# What does an ArsR-family regulator want from a nanobody?

An aspartate stands out on one helix of our target, an ArsR-family DNA-binding transcriptional regulator from Rhodobacterales. All three CDR loops of the starting nanobody reach it. Every structure and every effect on binding described here is a computational prediction, and none has been measured.

Target: MTTRIDTAPEDTETDAVFAALAHTSRRRMLDHVRDTPGITVGALAAKFDTSRITVLNHLSVLTDAGLILSEKDGRTRKLFLNAAPMHAIQRRWIDAYGAYWAEQTLTLKDLAEAAFYSSNKDQTS

Starting nanobody: QVQLVESGGGVVQTGDSLMLSCTVSGHDFDDYRLGWFRQTPRKQREFVAAITSILRRTIYGNSVKGRFTVSRDNAKNMVYLRMNSLKPEDTAVYFCAVIIGVGFDFDENDPEYYWGQGTQVTVSS

Predicted structure:
């Protein structure tokens, strides 16, 4: 049984990731969390010109999609990027795209070789 | 400021179905986690059901799982609770809420949530 190296996540989880990424503020929140692992919810909220509640709702979308992990530390929450959902998307479409190109190249090679042998056989006859 | 208005409560008989509705004001409805809680005079407020923003994932309290369904209509800024197979134990004031926070530890008394005023559901024998 082949290892599931190119296995994609469940479609429901994949839909959540794309929907979560389809918002400018949420992508900026991901950038901040990537750049400052362990950033608190309060520190992250201070970087945006919207209400604290709006930021918390965006963060809940990101955590629900599995893109951000939160860790409660006393009276604060620390935020960390979860790369696994994005890695699954990369494997499914970006890595598979490379495999698709490699297969197309081998197919063209096989067709060219078959045509060469057929042509030589006809001529020697 | 966010306002929530519940409707659809009433008196029904054991085994009946009832649908509660909640209208939520504001421009950010699509990003909200939304939930239903209930309270009797003898008990603290109890979590009933929640629905997340993007994929509308649903979470249910153990006492209502399989009987109640939470849903949302983002075009109308509404969240619903369909209650089937009602029992006398379901008699309570039902509150809808905007659930603030990034965890799934739904705090029944969190003052940061936006709370509705509640609607009475009475299930008679």
């Amino acid at each position: 049984m082949t290892t599931r190296i190119d296995t994609a996540p469940e479609d429901t989880e994949t839909d959540a990731v794309f929907a979560a990424l389809a918002h400018t503020s949420r992508r900026r929140m991901l950038d901040h969390v990537r750049d400052t692992p362990g950033i608190t919810v309060g520190a992250l909220a201070a970087k945006f010109d919207t209400s604290r509640i709006t930021v918390l709702n965006h963060l809940s979308v990101l955590t629900d999609a599995g893109l951000i992990l939160s860790e409660k530390d006393g009276r604060t929450r620390k935020l960390f990027l979860n790369a696994a959902p994005m890695h699954a998307i990369q494997r499914r479409w970006i890595d598979a795209y490379g495999a698709y190109w490699a297969e197309q190249t081998l197919t063209l090679k096989d067709l060219a070789e078959a045509a060469f042998y057929s042509s030589n056989k006809d001529q020697t006859s | 400021q966010v306002q929530l208005v519940e409707s659809g409560g009433g008196v029904v008989q054991t085994g009946d179905s009832l649908m509660l509705s909640c209208t939520v004001s504001g421009h950010d409805f699509d990003d909200y986690r939304l939930g239903w809680f209930r309270q009797t005079p003898r008990k603290q407020r109890e979590f009933v059901a929640a629905i997340t923003s993007i994929l509308r994932r649903t979470i249910y309290g153990n006492s209502v799982k399989g009987r109640f369904t939470v849903s949302r209509d983002n075009a109308k800024n509404m969240v619903y609770l369909r209650m089937n197979s009602l029992k006398p134990e379901d008699t309570a004031v039902y509150f809808c809420a905007v659930i603030i926070g990034v965890g799934f530890d739904f705090d029944e008394n969190d003052p940061e949530y936006y709370w509705g005023q509640g609607t009475q559901v009475t299930v008679s024998s």

Numbering is sequential along each chain and follows no antibody scheme. The aspartate is target D64, met by binder R33, T52 and F104. Elsewhere, binder D105 and E112 form salt bridges with target R77 and R52, respectively. Each mutant is made from and compared with the parent sequence, the best design so far.

## 1. I100P

What happens when proline replaces isoleucine in CDR3? Predicted affinity rises sharply, and I100P is carried forward. The isoleucine lay against target L56, whereas proline reaches N57 too, and binder T52 gains a hydrogen bond to target D64. Proline restricts the backbone, so it may hold the loop in a shape that suits this helix.

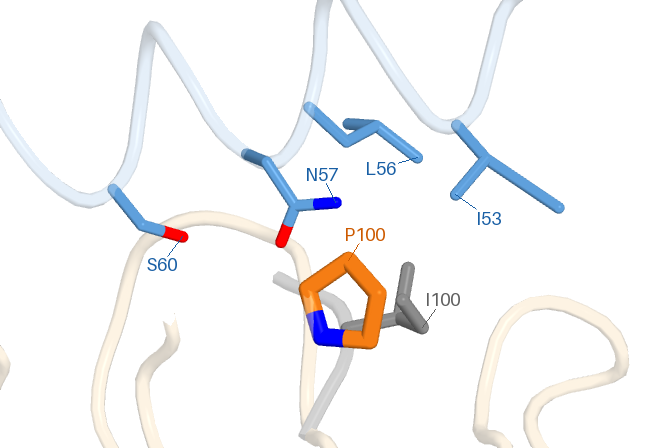
I100P, with the old side chain in gray, the new in orange, and target I53, L56, N57 and S60 in blue. Throughout, dashed lines are the polar contacts of just the one model drawn; only those that persist from model to model count as bonds in the text.

## 2. Y32V

Can valine stand in for a CDR1 tyrosine? Y32V scores below the parent sequence. The tyrosine rested against target N57, which valine hardly reaches, and binder P100 loses its contact there too. The smaller side chain probably leaves this patch poorly covered.

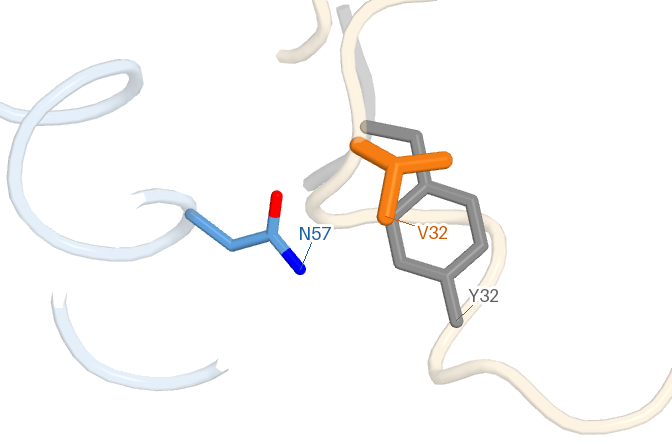
Y32V beside target N57.

## 3. V102A, E112D and Y114W

How do V102A, E112D and Y114W fare together in CDR3? The combination is predicted to be beneficial and becomes the parent sequence. Binder position 102 trades packing against target L59, S70 and R77 for a backbone hydrogen bond to S70, perhaps because alanine lets the main chain approach. Binder D112 keeps the salt bridge to target R52, and W114 covers target I53 as tyrosine did. No single change can take the credit.

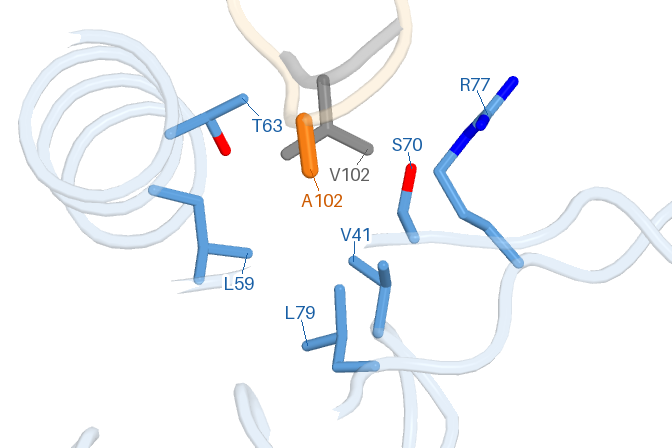
V102A among target V41, L59, T63, S70, R77 and L79.

## 4. S53R

Does CDR2 benefit from another arginine near the target's aspartate? With S53R, predicted affinity falls steeply. Serine only grazed target V61 and D64, but arginine finds no lasting partner, and binder A102 loses its hydrogen bond to target S70. The long side chain may fit badly enough to disturb CDR3.

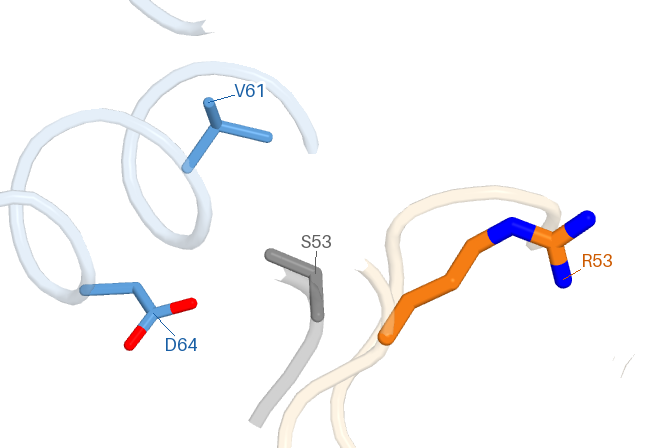
S53R near target V61 and D64.

## 5. G101I

What if a CDR3 glycine acquires a branched side chain? G101I is predicted to be strongly deleterious. The glycine backbone made hydrogen bonds to target S60 and the backbone of L56. Isoleucine merely brushes target S60 and R77, and the nanobody shifts. Such a close approach probably depends on having no side chain.

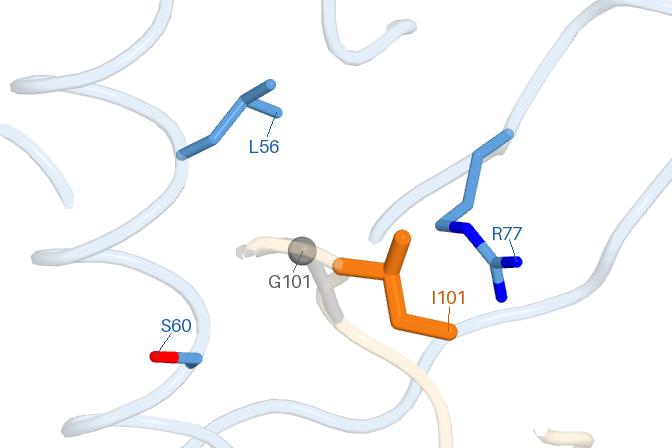
G101I with target L56, S60 and R77.

## 6. R57Q

Can neutral glutamine do the work of a CDR2 arginine? R57Q scores below the parent sequence. Arginine held target D64 through a salt bridge and a hydrogen bond to its backbone, while glutamine makes no consistent contact. Binder R33 picks up a salt bridge to that aspartate, apparently without making up the loss.

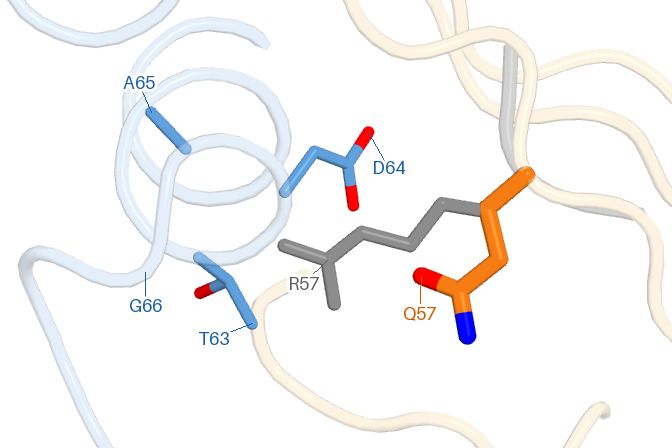
R57Q beside target T63, D64, A65 and G66.

## 7. Y32F, I99F and G103Q

What follows from Y32F in CDR1 with I99F and G103Q in CDR3? This mutant scores far below the parent sequence. Binder Y32 had leaned on target N57, while I99 skimmed target S60 and G103 skimmed target S70 and R77. The mutant cannot be placed reliably on the target, so contacts cannot tell us which change is responsible.

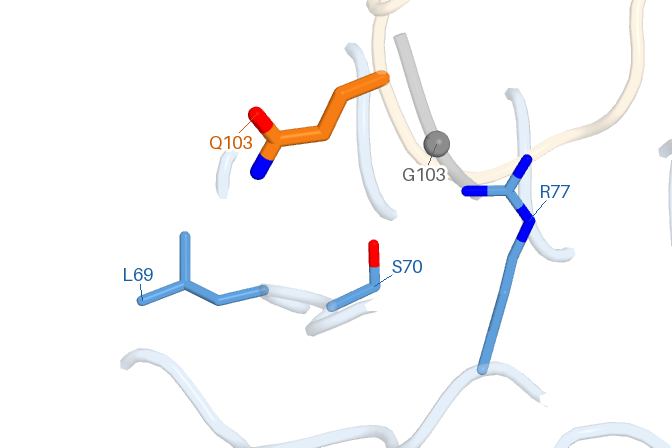
G103Q with target L69, S70 and R77.

## 8. D31N, I54G and G103Q

And if G103Q comes with D31N in CDR1 and I54G in CDR2? Predicted affinity falls. Neutral asparagine keeps the contact with target V61 but loses the salt bridge to R26. Glycine gives up isoleucine's hydrophobic contacts with target A16, A19 and V61. Either loss could outweigh the glutamine's new packing against target R77.

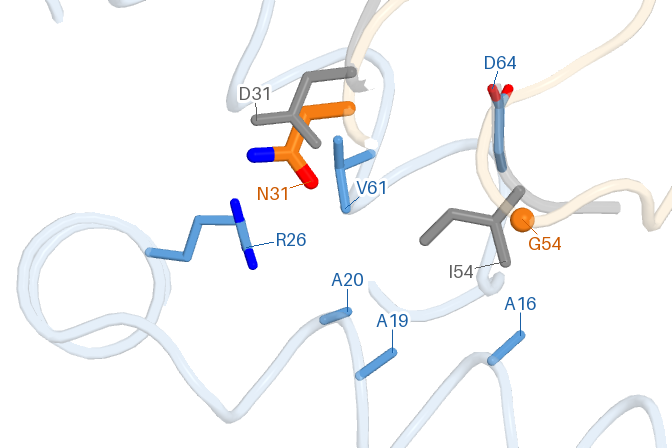
D31N and I54G with target A16, A19, A20, R26, V61 and D64.

## 9. T52K

Does lysine suit a CDR2 position already touching target D64? T52K is predicted to be deleterious. A salt bridge does replace threonine's hydrogen bond, but binder I54 and L55 lose their backbone hydrogen bonds to the same aspartate. The new charge pair seems to cost more than it brings.

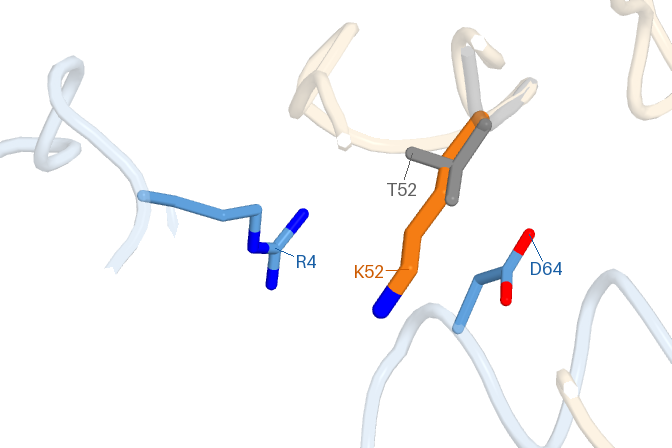
T52K with target R4 and D64.

## 10. L55G, G103S and F104Y

What comes of L55G in CDR2 alongside G103S and F104Y in CDR3? The set is predicted to be roughly neutral, so the parent sequence stays. Glycine surrenders leucine's packing against target T12, E13, A16 and D64. Meanwhile, serine meets target R77, and tyrosine, with its added hydroxyl, forms a hydrogen bond to target D64. Gains and losses may cancel.

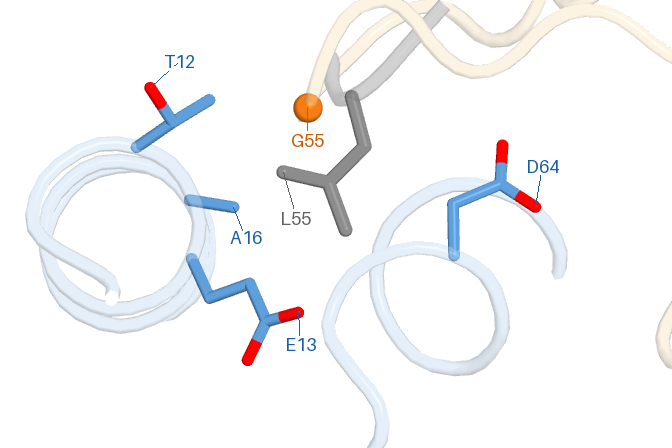
L55G beside target T12, E13, A16 and D64.

## 11. R57I

How does a hydrophobic residue do at binder position 57? R57I scores far below the parent sequence. Isoleucine scarcely contacts target D64, and its side chain can supply neither arginine's salt bridge nor its hydrogen bond. Together with R57Q, this suggests a preference for a positively charged hydrogen-bond donor.

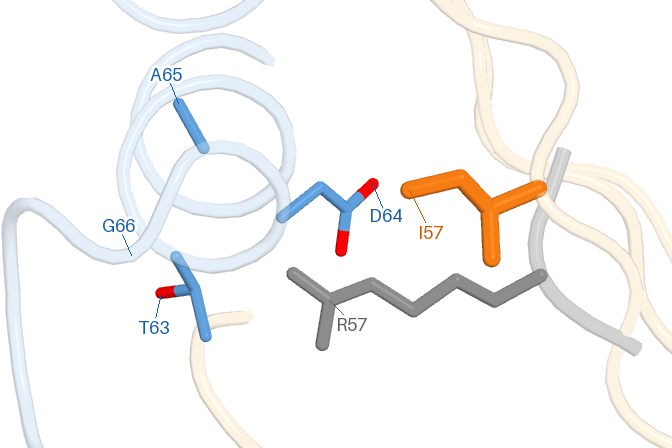
R57I beside target T63, D64, A65 and G66.

## 12. P100I

What if binder position 100 returns to isoleucine? Predicted affinity falls sharply with P100I. Proline sat against target I53, L56 and N57, and without it no dependable binding arrangement emerges. The result mirrors the first mutant and supports the idea that proline shapes the loop.

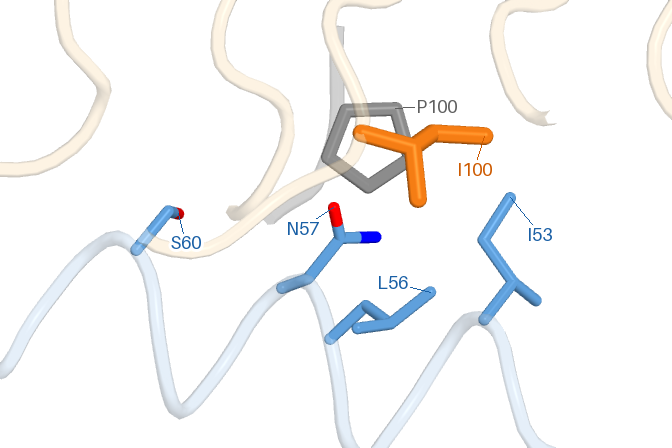
P100I with target I53, L56, N57 and S60.

## 13. S53H, L55M and G101N

How does the site receive S53H and L55M in CDR2 with G101N in CDR3? Together they are predicted to be highly deleterious. Histidine settles against target V61, and methionine keeps leucine's contacts except those with target D64. Asparagine bonds to target R77, but glycine's backbone hydrogen bonds to target L56 and S60 disappear. G101I makes that loss a plausible cause, though this mutant does not isolate it.

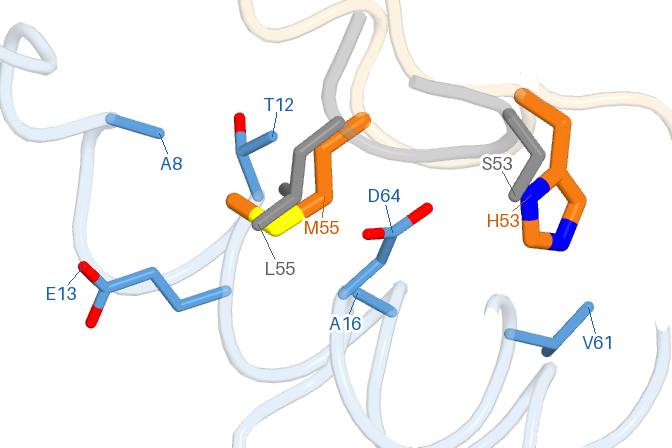
L55M and S53H with target A8, T12, E13, A16, V61 and D64.

## 14. I54V, L55G and F104Y

What happens when L55G and F104Y are joined by I54V? The mutant scores above the parent sequence and replaces it. Valine loses isoleucine's contact with target A19 but lies against A16, V61, D64 and A65. Glycine again sheds leucine's packing, while target D64 gains a hydrogen bond from binder Y104 and a salt bridge from binder R33. Mutant 10 had those bonds too, so the difference could come from adding I54V, omitting G103S, or both.

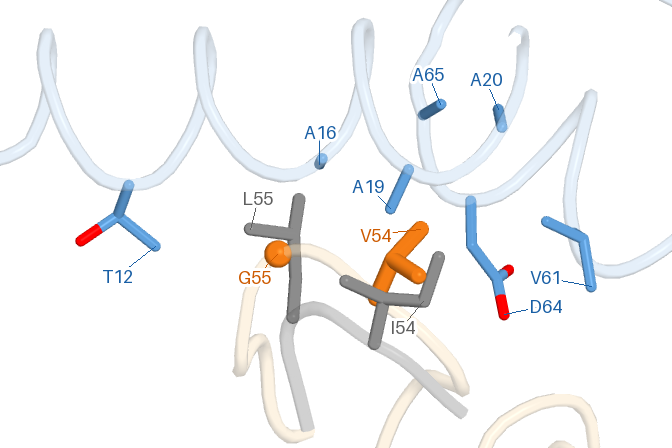
I54V and L55G with target T12, A16, A19, A20, V61, D64 and A65.

## 15. T52S, G55N and D112W

Where do T52S and G55N in CDR2 lead when combined with D112W in CDR3? Predicted affinity falls a long way. Binder T52 had touched target D64, G55 made little contact, and D112 paired with target R52. Exchanging that acid for bulky tryptophan is a reasonable suspect, but the modelled complex is too uncertain to assign blame.

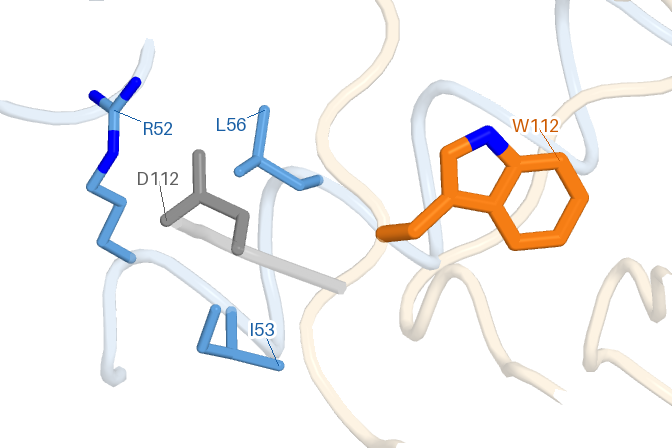
D112W laid onto the pose of the parent sequence, with target R52, I53 and L56.

## 16. D30S, P100G and A102V

What about D30S in CDR1 with P100G and A102V in CDR3? The result scores far below the parent sequence. Binder position 30 has no regular partner before or after. Glycine loses proline's packing against target L56 and N57, and valine exchanges alanine's backbone hydrogen bonds to target T63 and S70 for contact with L59. The nanobody shifts, possibly because CDR3 is more flexible.

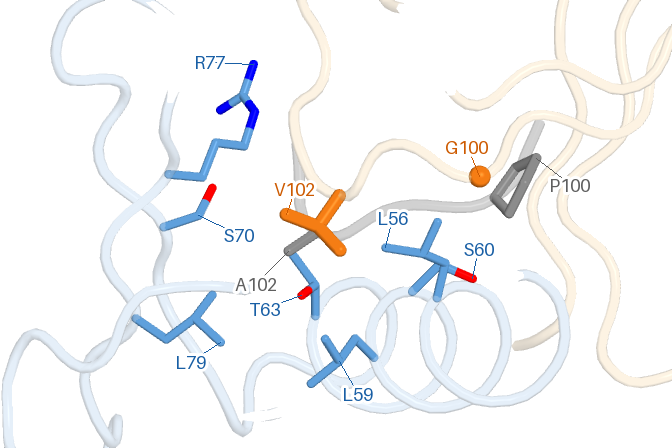
A102V and P100G with target L56, L59, S60, T63, S70, R77 and L79.

## What the predictions favor

The best design is mutant 14, which scores far above the start and carries I54V, L55G, I100P, V102A, F104Y, E112D and Y114W.

Final nanobody: QVQLVESGGGVVQTGDSLMLSCTVSGHDFDDYRLGWFRQTPRKQREFVAAITSVGRRTIYGNSVKGRFTVSRDNAKNMVYLRMNSLKPEDTAVYFCAVIPGAGYDFDENDPDYWWGQGTQVTVSS

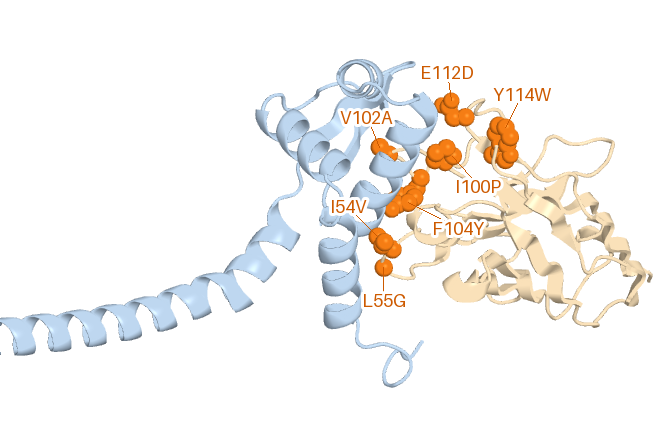
The whole final complex, with the target in pale blue, the binder in pale orange, and side chains that differ from the start as orange spheres.

So what does this target want? The predictions most clearly favor binder P100 against target L56 and N57, followed by G101 for a close backbone approach. In CDR1, they favor tyrosine over valine at position 32.

Around target D64, the favored design places binder R33, T52, S53 and Y104, with hydrophobic V54 covering nearby target A16 and V61. Arginine is also preferred at binder position 57, although it is not among the final model's contacts.

The favored design also has a small alanine at binder position 102 and acids facing the target's basic residues: binder D31 meets target R26, binder D105 meets target K72 and R77, and binder D112 meets target R52. None of these was tested alone.

The predictions argue against replacing the CDR3 proline, enlarging the glycine after it, or putting long, positive side chains at binder positions 52 and 53, however inviting the target's aspartate looks.